# Nanobody design against a bacterial acetyltransferase

The target was a bacterial acetyltransferase of the CysE/LacA/LpxA/NodL family.

Target sequence: MRKVMSYRGLNPEIHESVFLADGCRVIGDVKIGEHSSVWFNTVIRGDVCPITIGEKTSVQDNSTLHVTHDTGPLKIGSNVTIGHAATLHACTVEDNVLIGMSATLLDHCVVEPWSIVAAGSLVKQGFRVPTGMLVAGVPAKVIRPITDDERKNIAESPENYVRYVAHYREGGYEGR

Starting nanobody, numbered sequentially along the chain: EVQLVESGGGLVQAGGSLRLSCVASGITLEDDINAWYRQPPGNERDWVATILGENKYYADSVKGRFTVSRDNAKNTLYLQMNSLEPEDTATYYCWDFEHDIWGQGTLVTVSS

Predicted starting complex, target first:
């Protein structure tokens, strides 16, 4: 099955280092920076607005990244960990963020750096997750500052995923 | 019936102190996450403090001046506010994470 597809002449621009696992789909106006990874069955569909993804960002298994036409691009920074089965729609995620598994981020929300969106949370349209905070719930609300251990984990996770990709490739799975 | 009821607000001069209370009924605060928020006039609700188990967390603007605590026997959340400043003027709300409920709020006015 084809992983990378054009949309009306718009071709994804994916750095050669990026890992593309089986079953993933990357469509249209999508830019993905160095050492990022797109895991199994994840859909990144930049058809009606652009999607940008920085460096060392992991978009983990079964996630959905989409946009809103004309006014709703999806912007994802560097060193972001997007957990399994997350849904990000027309929002902004800045550098050094952890998006917990099964979280949903709605249009025009902004997740500032060094923040955690707890697993299963709903970040409603237009909500701003302040720098350095943990948010949780449906709808998500500020719970507390992240801890020192959480900050360390945010920093380490991108490096871990670069290493995991290297392990897959050592075993003969190139992820291209 | 499930509710949170704040009390203890009022008018206080800068440098003064107040203690807010939030009594829960129909739910148990023990082993839950509870927080104080405040809404300054004409602004959105801002996070102030959270109690989670034995841990307490504070917004930078109130750290060192405010103390959150909980009395599980009375099922009551407290906010001790010291060294109050005019920018602390707001309606203060307590919030329960597990049930996602808010109290009605209690107004604190700090005059210069």
């Amino acid at each position: 099955m084809r992983k990378v597809m054009s949309y009306r002449g718009l071709n994804p621009e994916i750095h050669e280092s990026v890992f593309l696992a089986d079953g993933c789909r990357v469509i249209g106006d999508v830019k993905i920076g160095e050492h990022s990874s797109v895991w199994f069955n994840t859909v990144i569909r930049g058809d009606v607005c652009p999607i940008t993804i920085g460096e060392k960002t992991s978009v983990q298994d079964n996630s959905t990244l989409h946009v809103t036409h004309d006014t709703g691009p999806l912007k994802i920074g560097s060193n972001v960990t997007i957990g399994h089965a997350a849904t990000l729609h027309a929002c902004t995620v800045e550098d050094n963020v952890l998006i917990g598994m099964s979280a949903t981020l709605l249009d025009h929300c902004v997740v500032e750096p060094w923040s955690i969106v707890a697993a299963g949370s709903l970040v409603k349209q237009g909500f701003r997750v302040p720098t350095g905070m943990l948010v949780a719930g449906v709808p998500a609300k500020v719970i507390r500052p992240i801890t020192d251990d959480e900050r360390k984990n945010i920093a380490e996770s991108p490096e871990n995923y670069v290493r995991y990709v290297a392990h897959y490739r050592e075993g003969g799975y190139e992820g291209r | 019936e499930v509710q949170l009821v704040e009390s203890g607000g009022g008018l206080v001069q800068a440098g003064g102190s107040l203690r807010l209370s939030c009594v829960a009924s129909g739910i148990t605060l023990e082993d839950d996450i509870n927080a104080w928020y405040r809404q300054p006039p004409g602004n959105e609700r801002d996070w102030v403090a959270t109690i989670l188990g034995e841990n307490k967390y504070y917004a930078d603007s109130v750290k060192g001046r405010f103390t959150v605590s909980r009395d599980n026997a009375k099922n009551t959340l407290y906010l001790q506010m010291n060294s109050l400043e005019p920018e602390d003027t707001a309606t203060y709300y307590c919030w329960d994470f597990e049930h996602d409920i808010w109290g009605q709020g209690t107004l604190v006015t700090v005059s210069s």

All structures and binding effects described here were inferred by computation, not observed in experiments.

Candidate 1. With phenylalanine in place of Tyr57, glycine in place of Tyr58 and threonine in place of Asp100, the nanobody ranked far lower than its parent, the starting design. In the parent's CDR2, Tyr57 lay against target Arg144 and Pro145, and Tyr58 grazed that proline. Asp100 in CDR3 formed a salt bridge with target Lys141. The candidate could not be placed reliably on the target, and the loss could not be assigned to any one mutation.

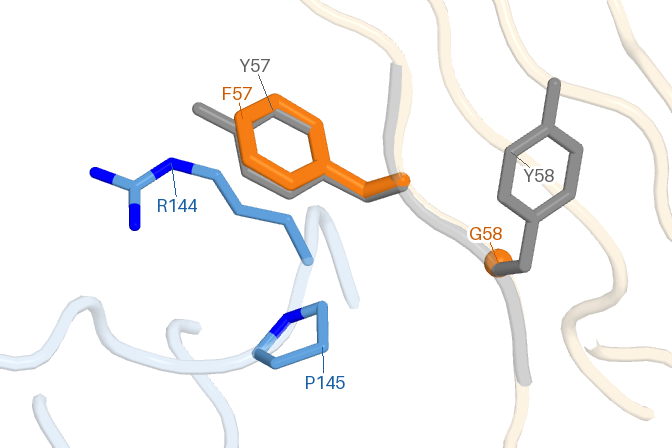
Phenylalanine in place of Tyr57 and glycine in place of Tyr58, overlaid on the parent's pose near target Arg144 and Pro145 (old side chains gray, new orange, target blue). The close-ups each come from a single predicted structure, whose polar contacts are dashed; the text goes by what most predictions agree on, which may be fewer bonds.

Candidate 2. Glycine in place of Tyr57, arginine in place of Tyr58 and leucine in place of Asp100 were together predicted to weaken binding greatly. No dependable bound structure emerged. Glycine removed the ring that met target Arg144 and Pro145, and leucine had no charge to pair with target Lys141. Either loss may have contributed.

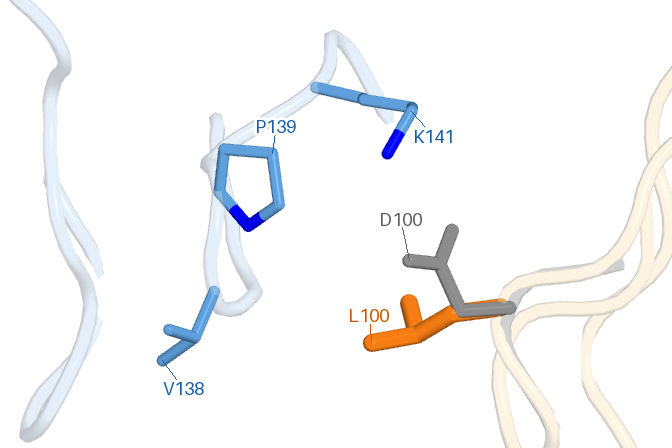
Leucine in place of Asp100, overlaid on the parent's pose near target Val138, Pro139 and Lys141.

Candidate 3. Predicted binding was sharply reduced by aspartate in place of Leu52, lysine in place of Phe97 and serine in place of Asp100. Leu52 in CDR2 had only brushed target Arg144, whereas Phe97 in CDR3 had covered target Ala136 and Ile143. The new contacts were uncertain, but a charge beside that nonpolar pair and the missing salt bridge were both plausible costs.

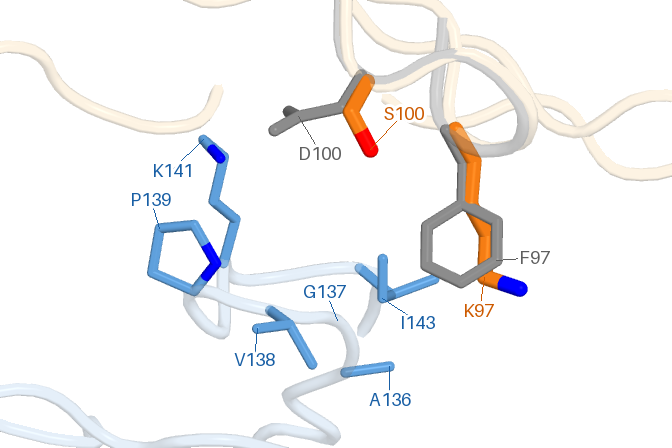
Lysine in place of Phe97 and serine in place of Asp100, overlaid near target Ala136, Lys141 and Ile143.

Candidate 4. On its own, serine in place of Tyr57 was predicted to be very damaging. The model no longer settled on a binding position. Serine kept a hydroxyl but lacked the ring, suggesting that target Arg144 and Pro145 needed a broad surface to rest against.

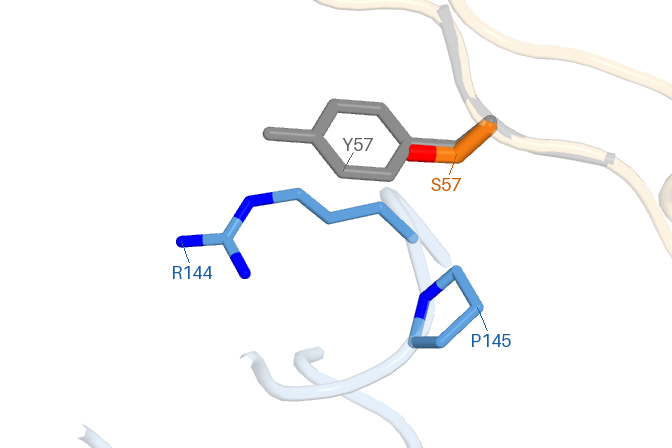
Serine in place of Tyr57, superimposed on the parent beside target Arg144 and Pro145.

Candidate 5. Tyrosine in place of Phe97 was predicted to improve binding, and this candidate became the parent. The new ring covered target Ala136 and Ile143, as the old one had. No hydrogen bond to the target appeared for the added hydroxyl, so the contacts did not explain the gain.

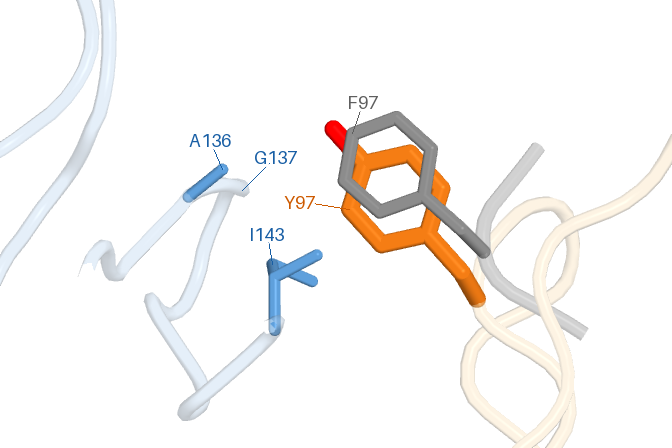
Tyrosine in place of Phe97, with target Ala136, Gly137 and Ile143.

Candidate 6. The nanobody with tyrosine in place of Thr50 ranked far lower than the new parent. Thr50 in CDR2 had both pressed against target Ile143 and hydrogen-bonded to its backbone. The much larger tyrosine probably crowded this close approach, although there was no trustworthy complex in which to check.

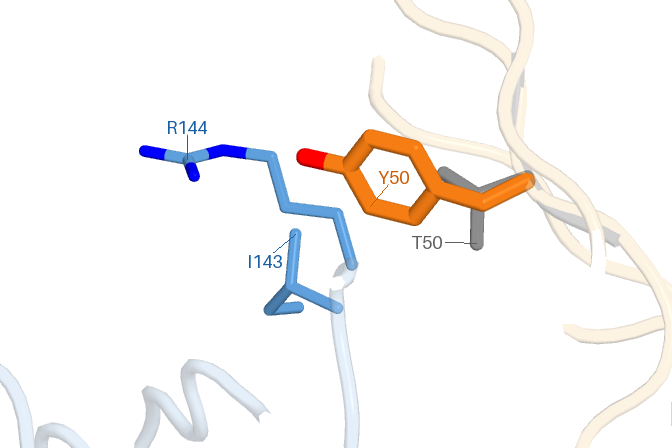
Tyrosine in place of Thr50, superimposed on the parent beside target Ile143 and Arg144.

Candidate 7. Arginine in place of Tyr97 was predicted to impair binding severely. Tyrosine had lain on target Ala136 and Ile143, while arginine's contacts could not be established. A flexible, charged side chain was probably a poor substitute for a ring on this hydrophobic patch.

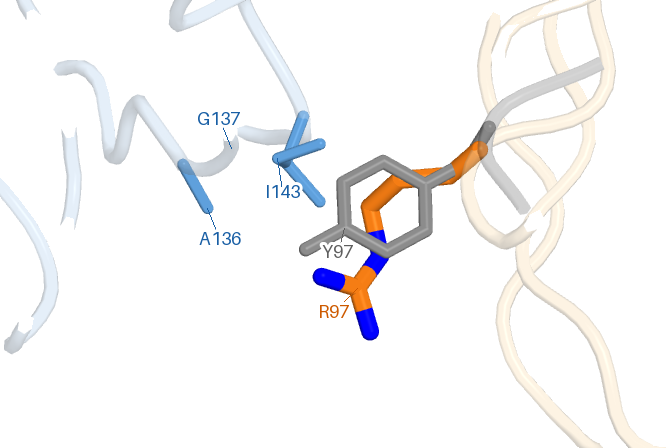
Arginine in place of Tyr97, with target Ala136, Gly137 and Ile143.

Candidate 8. Combining leucine in place of Tyr57, glycine in place of Tyr97 and phenylalanine in place of Asp100 greatly reduced predicted binding. The mutations removed two interface rings and the charge partner of target Lys141, leaving the binding mode unresolved. The hydrophobic replacements apparently could not compensate.

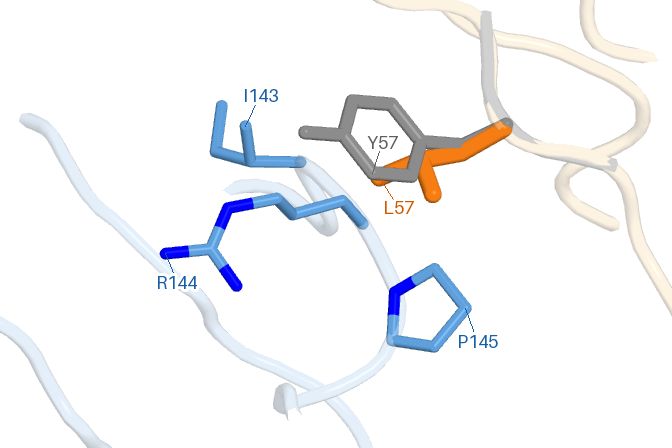
Leucine in place of Tyr57, overlaid on the parent's pose near target Ile143, Arg144 and Pro145.

Candidate 9. This candidate carried valine in place of Tyr58, phenylalanine in place of Tyr97 and serine in place of Asp100, and ranked far lower. Its placement on the target was unreliable. Phe97 had supported an interface in the starting design, so the reversion alone seemed an insufficient cause. Losing the salt bridge to target Lys141, or altering CDR2 at position 58, probably added to the damage.

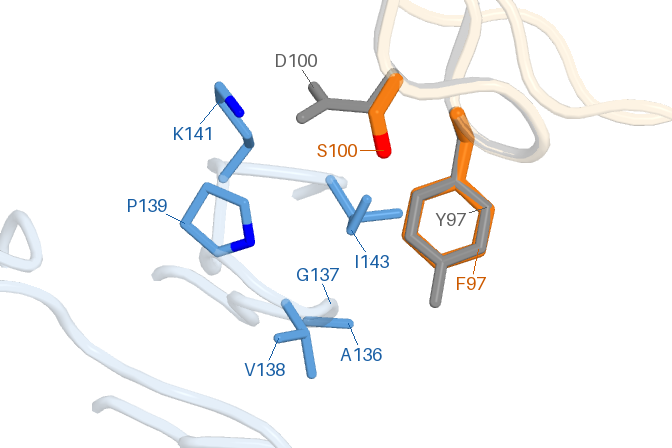
Phenylalanine in place of Tyr97 and serine in place of Asp100, overlaid near target Ala136, Lys141 and Ile143.

Candidate 10. Phenylalanine in place of both Thr50 and Tyr57, with tyrosine in place of Asp100, was predicted to weaken binding sharply. No convincing complex was obtained. As in candidate 6, a bulky ring replaced the small threonine next to target Ile143. That might have sufficed, but the salt bridge was removed as well.

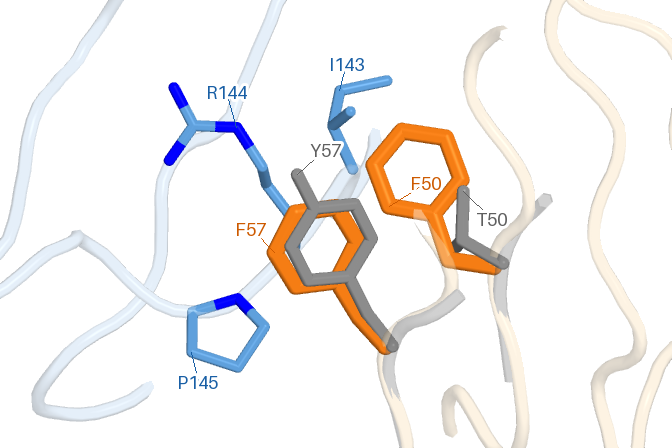
Phenylalanine in place of Thr50 and Tyr57, overlaid near target Ile143, Arg144 and Pro145.

Candidate 11. Together, alanine in place of Tyr58, isoleucine in place of Tyr97 and leucine in place of Asp100 were predicted to be highly damaging. The resulting interface was poorly defined. Branched isoleucine may have covered target Ala136 and Ile143 less well than a flat ring, but its effect was inseparable from the smaller side chain at 58 and the lost charge at 100.

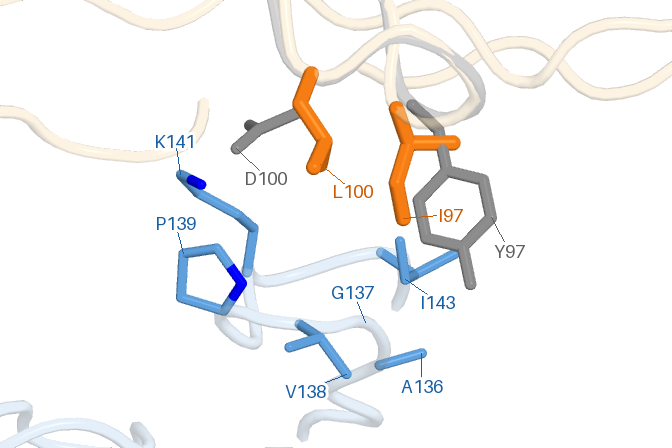
Isoleucine in place of Tyr97 and leucine in place of Asp100, overlaid near target Ala136, Lys141 and Ile143.

Candidate 12. With glycine in place of Thr50, predicted binding was greatly reduced. Glycine had no side chain to reproduce threonine's fit against target Ile143, and the nanobody's position became uncertain. Taken with candidate 6, this suggested a site that needed filling but had little room to spare.

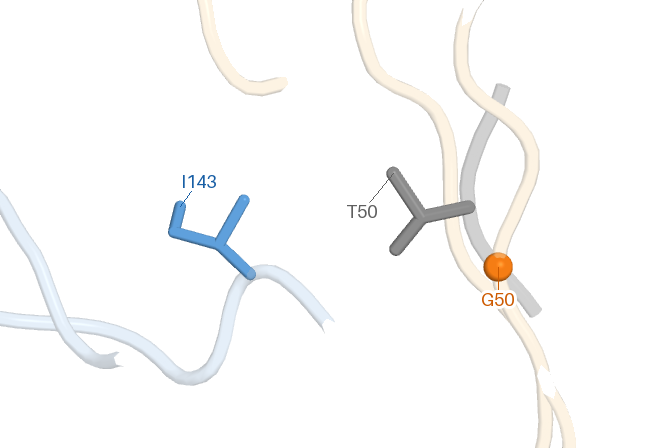
Glycine in place of Thr50, with target Ile143.

Candidate 13. Proline in place of Ile33, tryptophan in place of Tyr57 and serine in place of Tyr97 were predicted to impair binding heavily. In the parent, Ile33 in CDR1 and Tyr97 both leaned on target Ile143. The candidate gave no reliable structure. Serine may have uncovered that patch and proline may have distorted CDR1, while tryptophan's own effect could not be separated out.

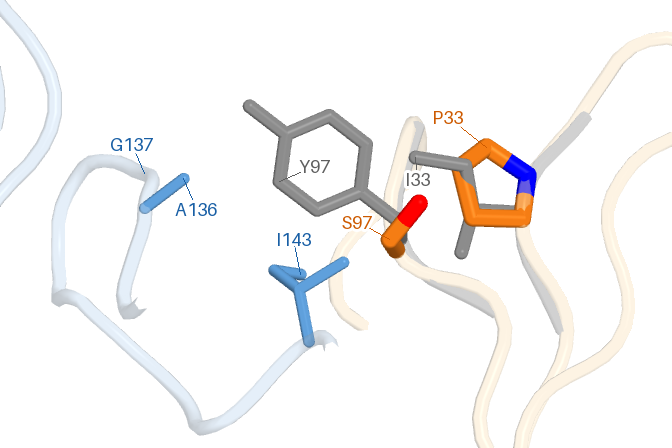
Proline in place of Ile33 and serine in place of Tyr97, overlaid near target Ala136, Gly137 and Ile143.

Candidate 14. A single mutation, glutamate in place of Tyr57, made the nanobody rank far lower. Glutamate could in principle have paired with target Arg144, but no credible bound arrangement was found. As with serine, losing the aromatic surface against target Arg144 and Pro145 was the likely cause.

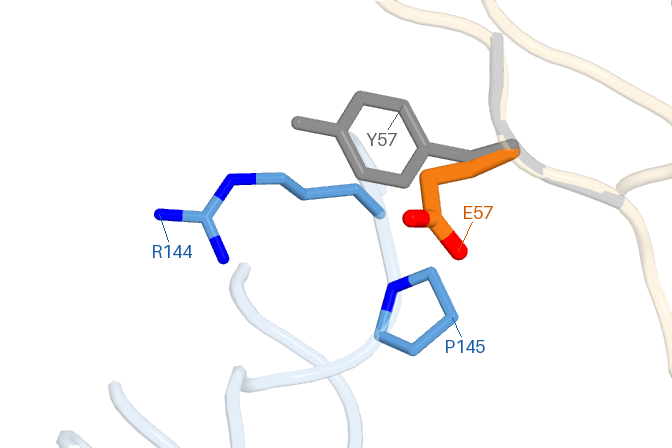
Glutamate in place of Tyr57, superimposed on the parent beside target Arg144 and Pro145.

Candidate 15. Glutamate in place of Leu52, tryptophan in place of Tyr57 and aspartate in place of Glu98 were jointly predicted to be advantageous, and all three were kept. Trp57 preserved the contact with target Arg144 and Pro145, using a larger ring system. Glu52 lightly touched Arg144, whereas Leu52 had no consistent contact in this parent. Position 98 in CDR3 made no lasting target contact before or after. The broader ring or the acid near arginine may have helped, but no mutation was isolated. The result also suggested that Trp57 was not the main problem in candidate 13.

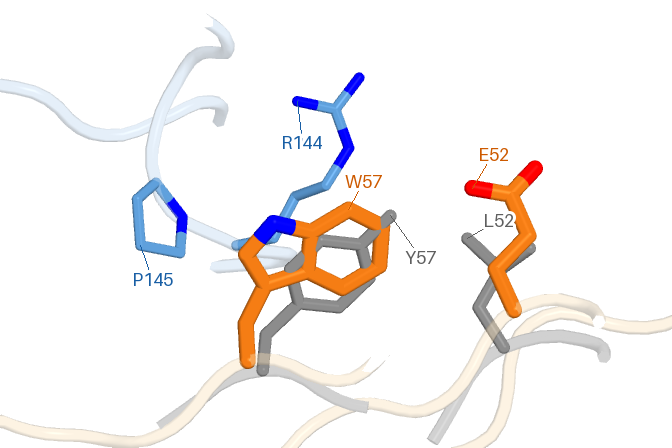
Tryptophan in place of Tyr57 and glutamate in place of Leu52, with target Arg144 and Pro145.

Candidate 15 was the best design overall, carrying Tyr97 from candidate 5 along with Glu52, Trp57 and Asp98. It ranked far higher than the starting nanobody, and its interface was predicted with moderate confidence.

Final sequence: EVQLVESGGGLVQAGGSLRLSCVASGITLEDDINAWYRQPPGNERDWVATIEGENKWYADSVKGRFTVSRDNAKNTLYLQMNSLEPEDTATYYCWDYDHDIWGQGTLVTVSS

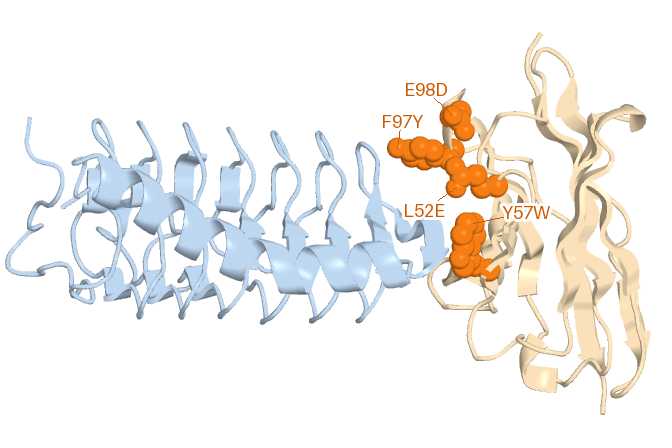
The final complex, with the target pale blue, the nanobody pale orange and side chains that differ from the start as orange spheres.

The predictions favored a binder that covered the target strand from Lys141 to Pro145 with aromatic side chains and hydrogen-bonded to its backbone. Nanobody Tyr37 bonded to the backbone of target Val142. Trp47 bonded to that of Ile143 and lay against target Met133, Val142, Arg144 and Pro145. Nanobody Trp95 and Trp102 met target Lys141, and Ile33 and Trp95 met target Ile143. Tyr37 and these three tryptophans were never varied, so their importance was inferred from contacts alone.

Among the varied nanobody positions, the predictions favored a small, hydrogen-bonding threonine at 50, tyrosine or tryptophan at 57, and an aromatic ring at 97, preferably tyrosine. They also supported keeping Asp100 opposite target Lys141, although it was only ever replaced alongside other mutations. They argued against bulky rings or glycine at 50, small polar or acidic residues at 57, and positive charge at 97.